# A nanobody against ribosomal protein L7ae

The nanobody covers a patch of the 50S ribosomal protein L7ae from Bacillota that takes in a charged helix, a short loop, a largely hydrophobic strand and the end of the chain. All structures and outcomes here are computed predictions, untested by experiment.

Target sequence: MSKIGAYVGLAQRSGSVLYGEDIICEKKNLAKVVLVSSTATDKYKERILKKMSCPVYIVDGLGEALHREGVNAIAITNDNLAKAVVGVLR

Starting nanobody sequence: QVQLQESGGGLVQTGGSLRLSCKASGRTSGILVMAWSRQAPGKQREFVASILSIGDRTYYSGSVKGRFTVSRDNAKETVYLQMNDLKPEDSAVYYCAANPYYRGPYYIPEDAYWGRGTQVTVSS

This is the structural model for those sequences.
């Protein structure tokens, strides 16, 4: 399991995840932390960084943690789960 | 888990130049932002400049923009601050900071990894 997988899984099961740049930006006031895939292009990463006011992390293994392909970014919308994920990334 | 070592400080005349270096070691692969701040005696620490590990994104405080340039050498795990046209107001201890996330162009969290600082003194 990836470093973040357990907490990302809990966020998914509790409905606390926004998937993809468009939804994250549309509902950015709900985002407590954003995770961007390390495999995303630099342009994608920069675009997300410019748009968000919450902490943004670049992470390995995002697709594996989500059990989904083709997702380059998520936001976690729950404070406690966001803190838990950040704790693993520090 | 990340250690930062600043160097390059010293005494310089008004109008002169200095180049500061910040060497990172330890678990550096997770660093997203490297930044410089400074603190003069009796003043609050203030943001100077930052550089992201992705792209060529750099950010500067208004007081240094146009005079200071931050740059990065990834092979050496080193960030530089080129300081030109120095003024007495630039005298301070300059600190390097590193953190694994981004939260805007001018943000350096208190819980970032910090170096020990290097003194810059600009004489009139």
């Amino acid at each position: 399991m990836s470093k973040i997988g357990a907490y990302v899984g809990l966020a998914q099961r509790s409905g606390s995840v926004l998937y993809g740049e468009d939804i994250i930006c549309e509902k950015k006031n709900l985002a407590k932390v954003v995770l961007v895939s390390s495999t995303a292009t630099d342009k994608y990463k920069e675009r997300i960084l410019k748009k968000m006011s919450c902490p943004v992390y670049i992470v390995d293994g995002l697709g594996e943690a989500l059990h989904r392909e083709g997702v380059n970014a998520i936001a976690i919308t729950n404070d406690n789960l966001a803190k838990a994920v950040v704790g693993v990334l520090r | 888990q990340v250690q930062l070592q600043e160097s390059g400080g010293g005494l310089v005349q008004t109008g002169g130049s200095l180049r500061l270096s910040c060497k990172a070691s330890g678990r550096t692969s997770g660093i997203l932002v490297m930044a410089w701040s400074r603190q003069a005696p009796g003043k609050q620490r203030e943001f100077v400049a930052s550089i992201l590990s992705i792209g060529d994104r750099t950010y500067y405080s208004g007081s240094v923009k146009g005079r200071f340039t931050v740059s990065r050498d990834n092979a050496k795990e080193t960030v530089y601050l080129q300081m030109n046209d120095l003024k007495p107001e630039d005298s301070a201890v300059y600190y390097c900071a590193a953190n694994p996330y981004y939260r805007g162009p001018y943000y350096i969290p208190e819980d970032a990894y910090w170096g020990r600082g290097t003194q810059v003194t600009v004489s009139s």

Numbering runs sequentially along each chain, with no antibody scheme. In the binder's first loop, CDR1, Leu32 rests on target Ile58. In CDR2, Ile54 lies against target Lys45, and Arg57 sits near target Lys50. In CDR3, residues 100 to 103 run along the target's strand and adjoining loop, while Asp111 makes a backbone hydrogen bond to target Arg90.

## CDR3 along the target's strand

According to the structural model, Arg57Lys with Tyr101Lys greatly decreases binding relative to the starting design. Binder Tyr101 lies against target Pro55 and Tyr57, rings that suit an aromatic partner. A flexible, charged lysine is probably a poor substitute, while the swap at 57 keeps a positive charge. The variant has no reliable placement on the target, so its new contacts are unknown.

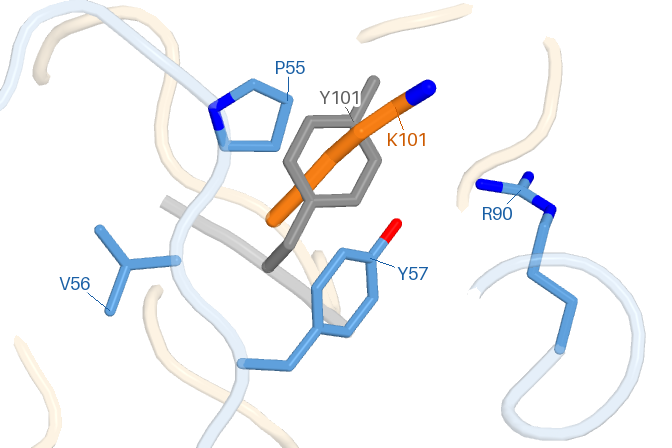
Tyr101Lys beside target Pro55, Val56, Tyr57 and Arg90, with the old side chain in gray, the new in orange and target residues in blue. The close-ups each come from a single predicted structure, whose polar contacts are dashed; the text goes by what most predictions agree on, which may be fewer bonds.

Ile54Ser with Tyr101Phe is expected to weaken binding severely. Serine lacks the hydrocarbon that binder Ile54 lays against target Lys45, and phenylalanine keeps the ring at 101 without its hydroxyl. No convincing complex forms, and either swap could be responsible.

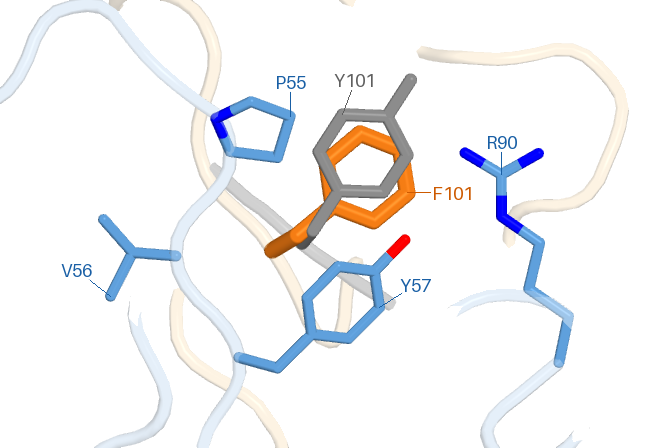
Tyr101Phe with target Pro55, Val56, Tyr57 and Arg90.

Against the target, Tyr102Asp with Arg103Ile makes for a much worse predicted binder, with no dependable bound position. Binder Tyr102 covers target Leu49 and pairs its backbone with target Val56. Binder Arg103 hydrogen-bonds to the backbone of target Ser53 and leans on Pro55. Aspartate would put charge beside a hydrophobic residue, and isoleucine's side chain cannot hydrogen-bond, so both may contribute.

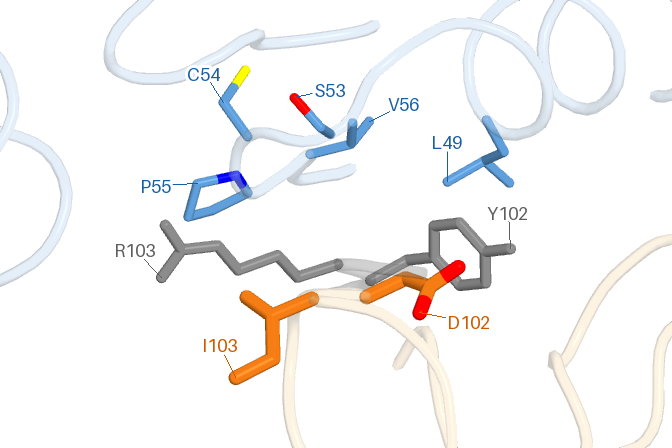
Tyr102Asp and Arg103Ile near target Leu49, Ser53, Pro55 and Val56.

The variant with Leu32His and Pro100Val is one to drop, as it is predicted to bind far worse. The original residues touch target Ile58 and Tyr57, respectively. Histidine is more polar than leucine, and valine releases proline's constraint on the backbone. Either might disturb the fit along the strand, but the modelled complex is too uncertain to tell.

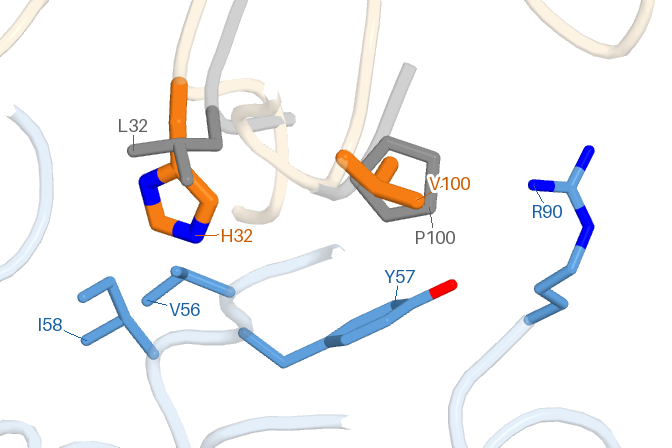
Pro100Val and Leu32His with target Val56, Tyr57, Ile58 and Arg90.

When binding is computed for Asp56Ser with Tyr101Thr, the pair hurts it badly and leaves the nanobody's position unresolved. Binder Asp56 has no lasting contact with the target. Suspicion therefore falls on Tyr101Thr, whose short side chain is unlikely to span target Pro55 and Tyr57.

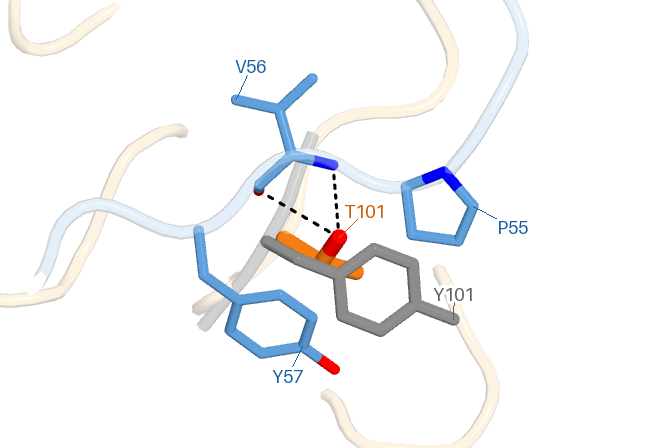
Tyr101Thr beside target Pro55, Val56 and Tyr57.

## Around the target's C-terminus

According to the structural model, Gly30Ser with Pro100Phe increases binding. Where binder Pro100 touched target Tyr57, Phe100 lies against the terminal Arg90, whose long side chain offers a surface for a ring. Binder Arg27 also gains a hydrogen bond to that arginine's backbone. Position 30 makes no steady contact before or after, though serine might influence the shape of CDR1. Both swaps are carried forward in the best design so far.

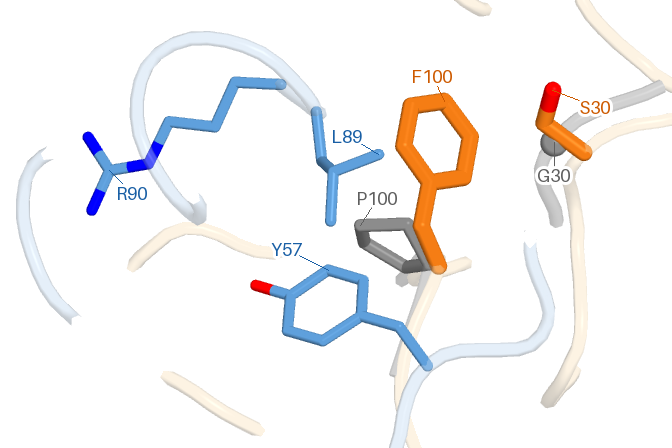
Pro100Phe and Gly30Ser with target Tyr57, Leu89 and Arg90.

Phe100Ala with Tyr101Ile is expected to weaken binding sharply from that new baseline. Alanine removes the ring that meets target Arg90, and isoleucine replaces the one on target Pro55 and Tyr57. Losing neighboring aromatic surfaces plausibly explains why no trustworthy complex emerges.

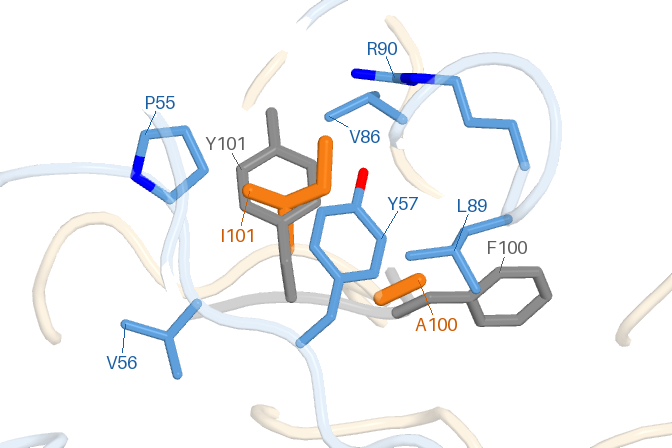
Tyr101Ile and Phe100Ala near target Pro55, Tyr57, Val86, Leu89 and Arg90.

## The charged helix and the neighboring strand

Against the target, Gly55Ser with Asn99Leu makes for a much better predicted binder. Binder Gly55 only grazes target Glu46, whereas Ser55 hydrogen-bonds to it, and binder Arg57 gains a salt bridge to the same glutamate. A hydroxyl and a positive charge both suit a carboxylate, which may explain the gain. Position 99 has no steady target contact in either form, although leucine could help indirectly. Both swaps join the best design so far.

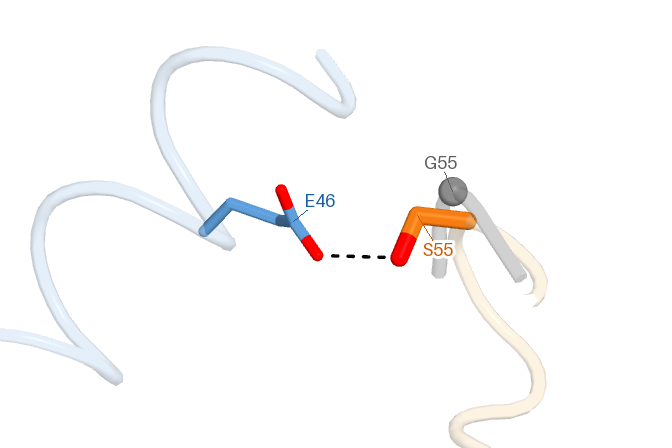
Gly55Ser beside target Glu46.

The variant with Leu32Phe and Ser55Thr is dropped, with far weaker predicted binding and no settled placement. Phenylalanine adds bulk where binder Leu32 meets target Ile58. Threonine retains a hydroxyl for target Glu46 but adds a methyl group beside it. Since both swaps preserve the general chemistry, crowding at either site is a reasonable guess.

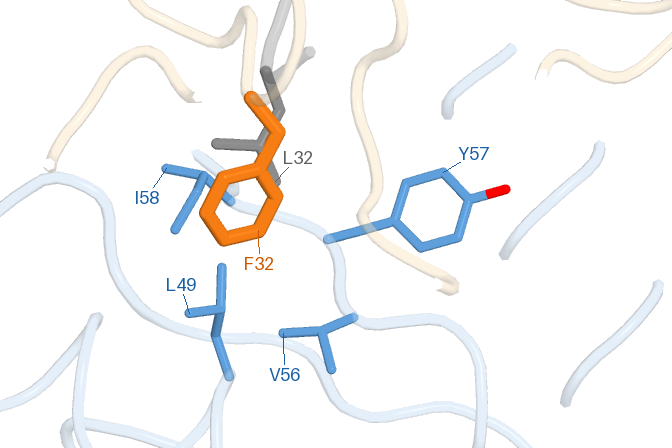
Leu32Phe with target Leu49, Val56, Tyr57 and Ile58.

Evaluated in the model, Arg27Gln with Tyr101His hurts binding greatly. Binder Arg27 by now hydrogen-bonds to the backbone of target Leu89 and Arg90, and the shorter glutamine loses that hold. His101 still touches target Tyr57 but no longer Pro55, and binder Phe100 comes away from target Arg90. The damage appears to be spread between the strand and the C-terminus.

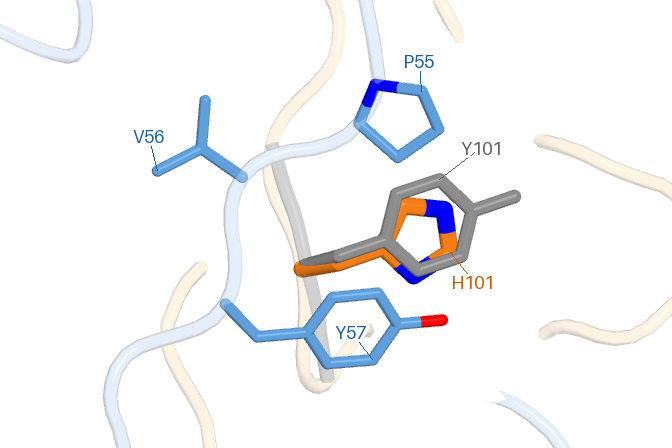
Tyr101His beside target Pro55, Val56 and Tyr57.

According to the structural model, Arg57Pro with Tyr101Ile decreases binding steeply, leaving no credible bound arrangement. Proline cannot reproduce binder Arg57's salt bridge with target Glu46 and may distort CDR2. Isoleucine is hydrophobic but lacks the flat face that Tyr101 presents to target Pro55 and Tyr57.

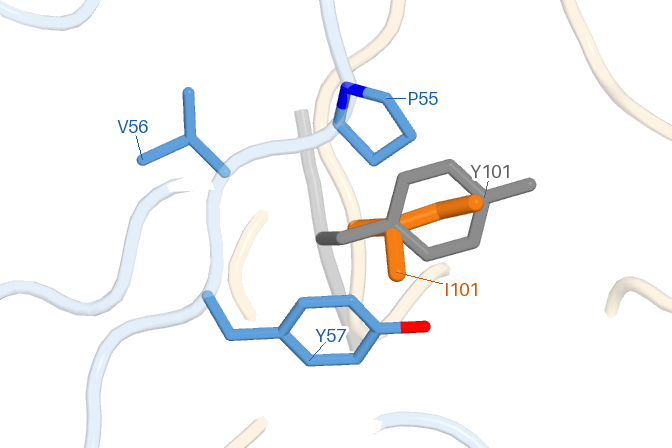
Tyr101Ile beside target Pro55, Val56 and Tyr57.

Leu52Tyr with Ile54Ala is expected to weaken binding by a wide margin. Binder Leu52 only brushes target Glu46 and Leu49, while Ile54 now rests on Lys45 and Glu46, whose charged tips sit on hydrocarbon stems. Alanine would cover less of those stems, and tyrosine may crowd the helix, though the variant cannot be placed well enough to check.

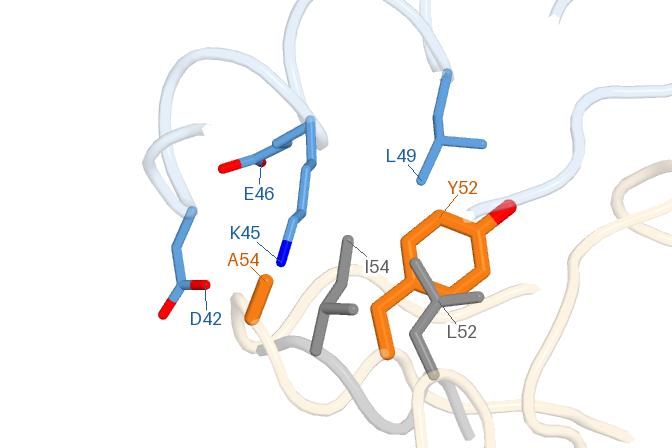
Ile54Ala and Leu52Tyr with target Asp42, Lys45, Glu46 and Leu49.

Against the target, Arg57Glu with Tyr113Leu makes for a far worse predicted binder. Reversing the charge at binder position 57 turns a like-charge approach to target Lys50 into a salt bridge, but does the opposite at target Glu46. Binder Ser55 also loses its hydrogen bond to Glu46, although Ile54 gains contact with target Leu49. At the C-terminus, binder Tyr113's faint touch on Arg90 disappears, as do binder Arg27's bonds to the target backbone. Satisfying Glu46 seems to matter more than satisfying Lys50, but the swap at 113 may share the blame.

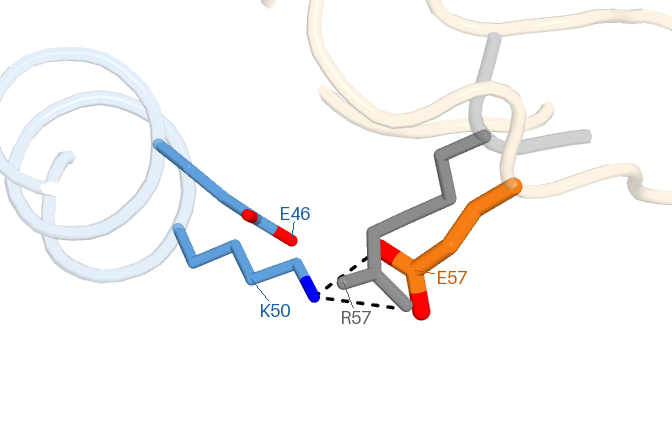
Arg57Glu with target Glu46 and Lys50.

## CDR3 from target Leu49 to Arg90

The variant with Tyr101Ile and Tyr102Val is set aside, since its modelled binding is far worse and its position unclear. Together these binder tyrosines cover target Pro55, Tyr57 and Leu49. Smaller, branched side chains probably cannot fill the same space, which suggests that hydrophobic character alone is insufficient.

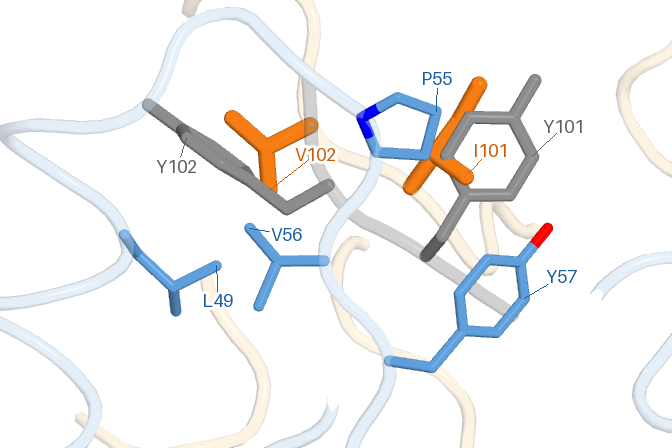
Tyr102Val and Tyr101Ile with target Leu49, Pro55, Val56 and Tyr57.

When binding is computed for Tyr101His with Tyr102Asn, the pair hurts it severely. Histidine failed to retain target Pro55 in the earlier variant, and a small, polar asparagine offers little to target Leu49. Asparagine could in principle keep the backbone bond to target Val56, but there is no reliable complex in which to see it.

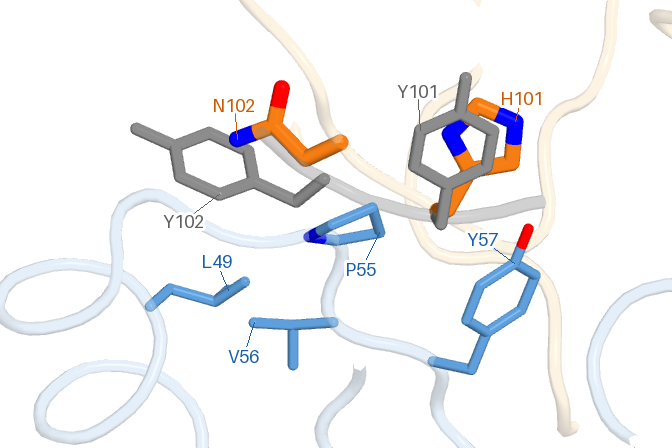
Tyr101His and Tyr102Asn with target Leu49, Pro55, Val56 and Tyr57.

According to the structural model, Phe100Leu with Pro109Gly increases binding. Binder Phe100 at this stage touches target Tyr57 and Arg90, and leucine keeps only Arg90, so an aromatic ring is not required here. Position 109 has no steady target contact as proline or glycine. The contacts do not explain the gain, and neither swap can be credited alone. Both enter the best design so far.

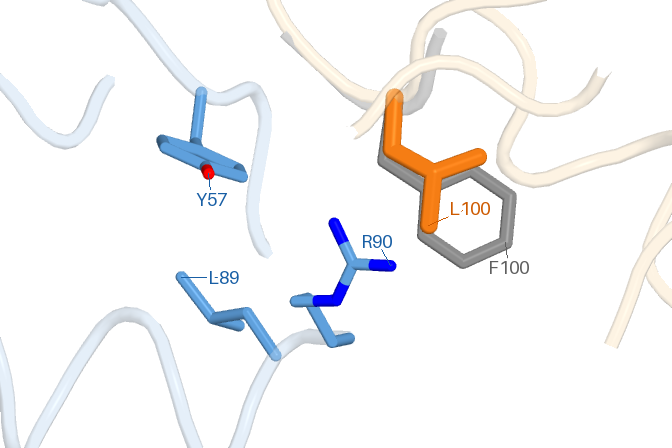
Phe100Leu with target Tyr57, Leu89 and Arg90.

Tyr101Leu with Asp111Thr is expected to weaken binding drastically, and gives no well-defined complex. Binder Asp111 now has a salt bridge to target Arg90 as well as its backbone hydrogen bond. Neutral threonine cannot supply that charge, and leucine probably fits target Pro55 and Tyr57 less well than tyrosine does.

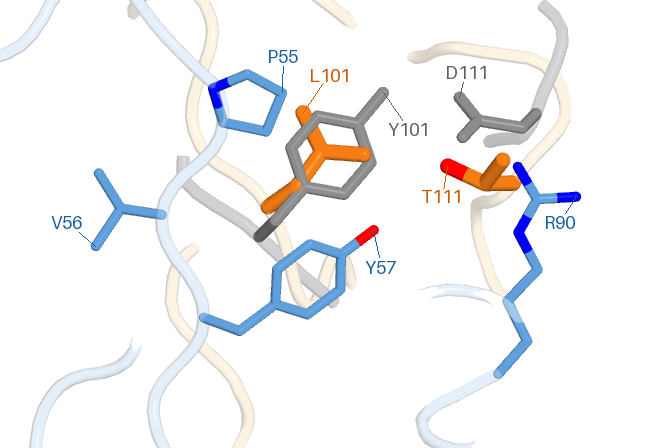
Tyr101Leu and Asp111Thr near target Pro55, Val56, Tyr57 and Arg90.

Against the target, Leu100Gln with Tyr101Arg makes for a much poorer binder in the model, one that cannot be positioned with confidence. More polar side chains replace those lying on target Arg90, Pro55 and Tyr57. The cost of stripping water from them may outweigh any packing they offer.

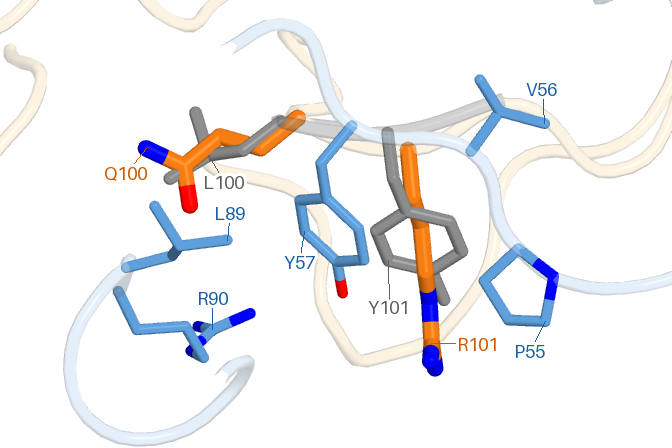
Tyr101Arg and Leu100Gln near target Pro55, Tyr57, Leu89 and Arg90.

The variant with Leu100Pro and Tyr102Arg is one to drop, being predicted to bind far worse. Proline at 100 returns to target Tyr57 and gives up Arg90, while binder Arg27 loses its bond to the backbone of target Leu89. Arg102 keeps both the packing on target Leu49 and the backbone bond to Val56. A looser hold on the C-terminus may be the cause, though arginine may also make the retained contacts less favorably than tyrosine.

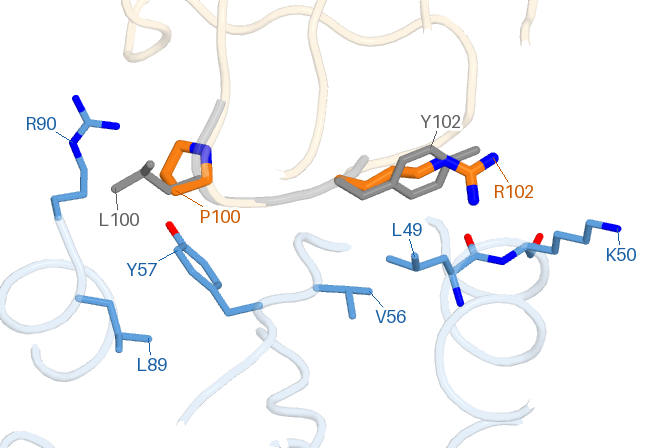
Tyr102Arg and Leu100Pro near target Leu49, Lys50, Val56, Tyr57, Leu89 and Arg90.

## The whole interface

The best design overall carries Gly30Ser, Gly55Ser, Asn99Leu, Pro100Leu and Pro109Gly. It is predicted to bind far better than the starting nanobody, and its interface is modelled with confidence.

Final nanobody sequence: QVQLQESGGGLVQTGGSLRLSCKASGRTSSILVMAWSRQAPGKQREFVASILSISDRTYYSGSVKGRFTVSRDNAKETVYLQMNDLKPEDSAVYYCAALLYYRGPYYIGEDAYWGRGTQVTVSS

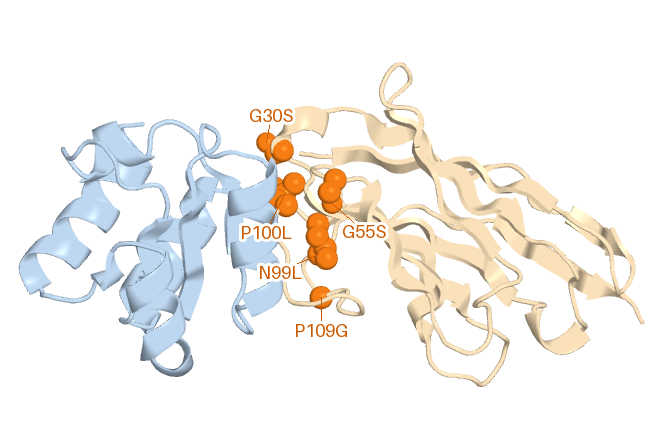
The final complex, with the target in pale blue, the binder in pale orange and side chains that differ from the start as orange spheres.

Along the target's strand, the predictions favor tyrosines at binder positions 101 and 102, covering target Pro55, Tyr57 and nearby Leu49 while the backbone pairs with Val56. Every variant that replaces either fares far worse, although each carries a second swap, so no single residue's role is isolated. Binder Leu32 on target Ile58 and binder Arg103 at target Ser53 and Pro55 flank this core.

On the helix, they favor a binder organized around target Glu46, with a small hydrogen-bonding serine at 55, a positive arginine at 57 and a hydrophobic isoleucine at 54 that also covers target Lys45. Around target Arg90, they favor a sizeable nonpolar side chain such as leucine at binder position 100, an acidic one at 111, and arginine at 27 to reach the target's backbone.

The changes to avoid, on these predictions, are replacing the paired tyrosines, shrinking binder residues 54 or 100, adding bulk at 32, 52 or 55, and making 57 acidic to suit target Lys50 at the expense of Glu46.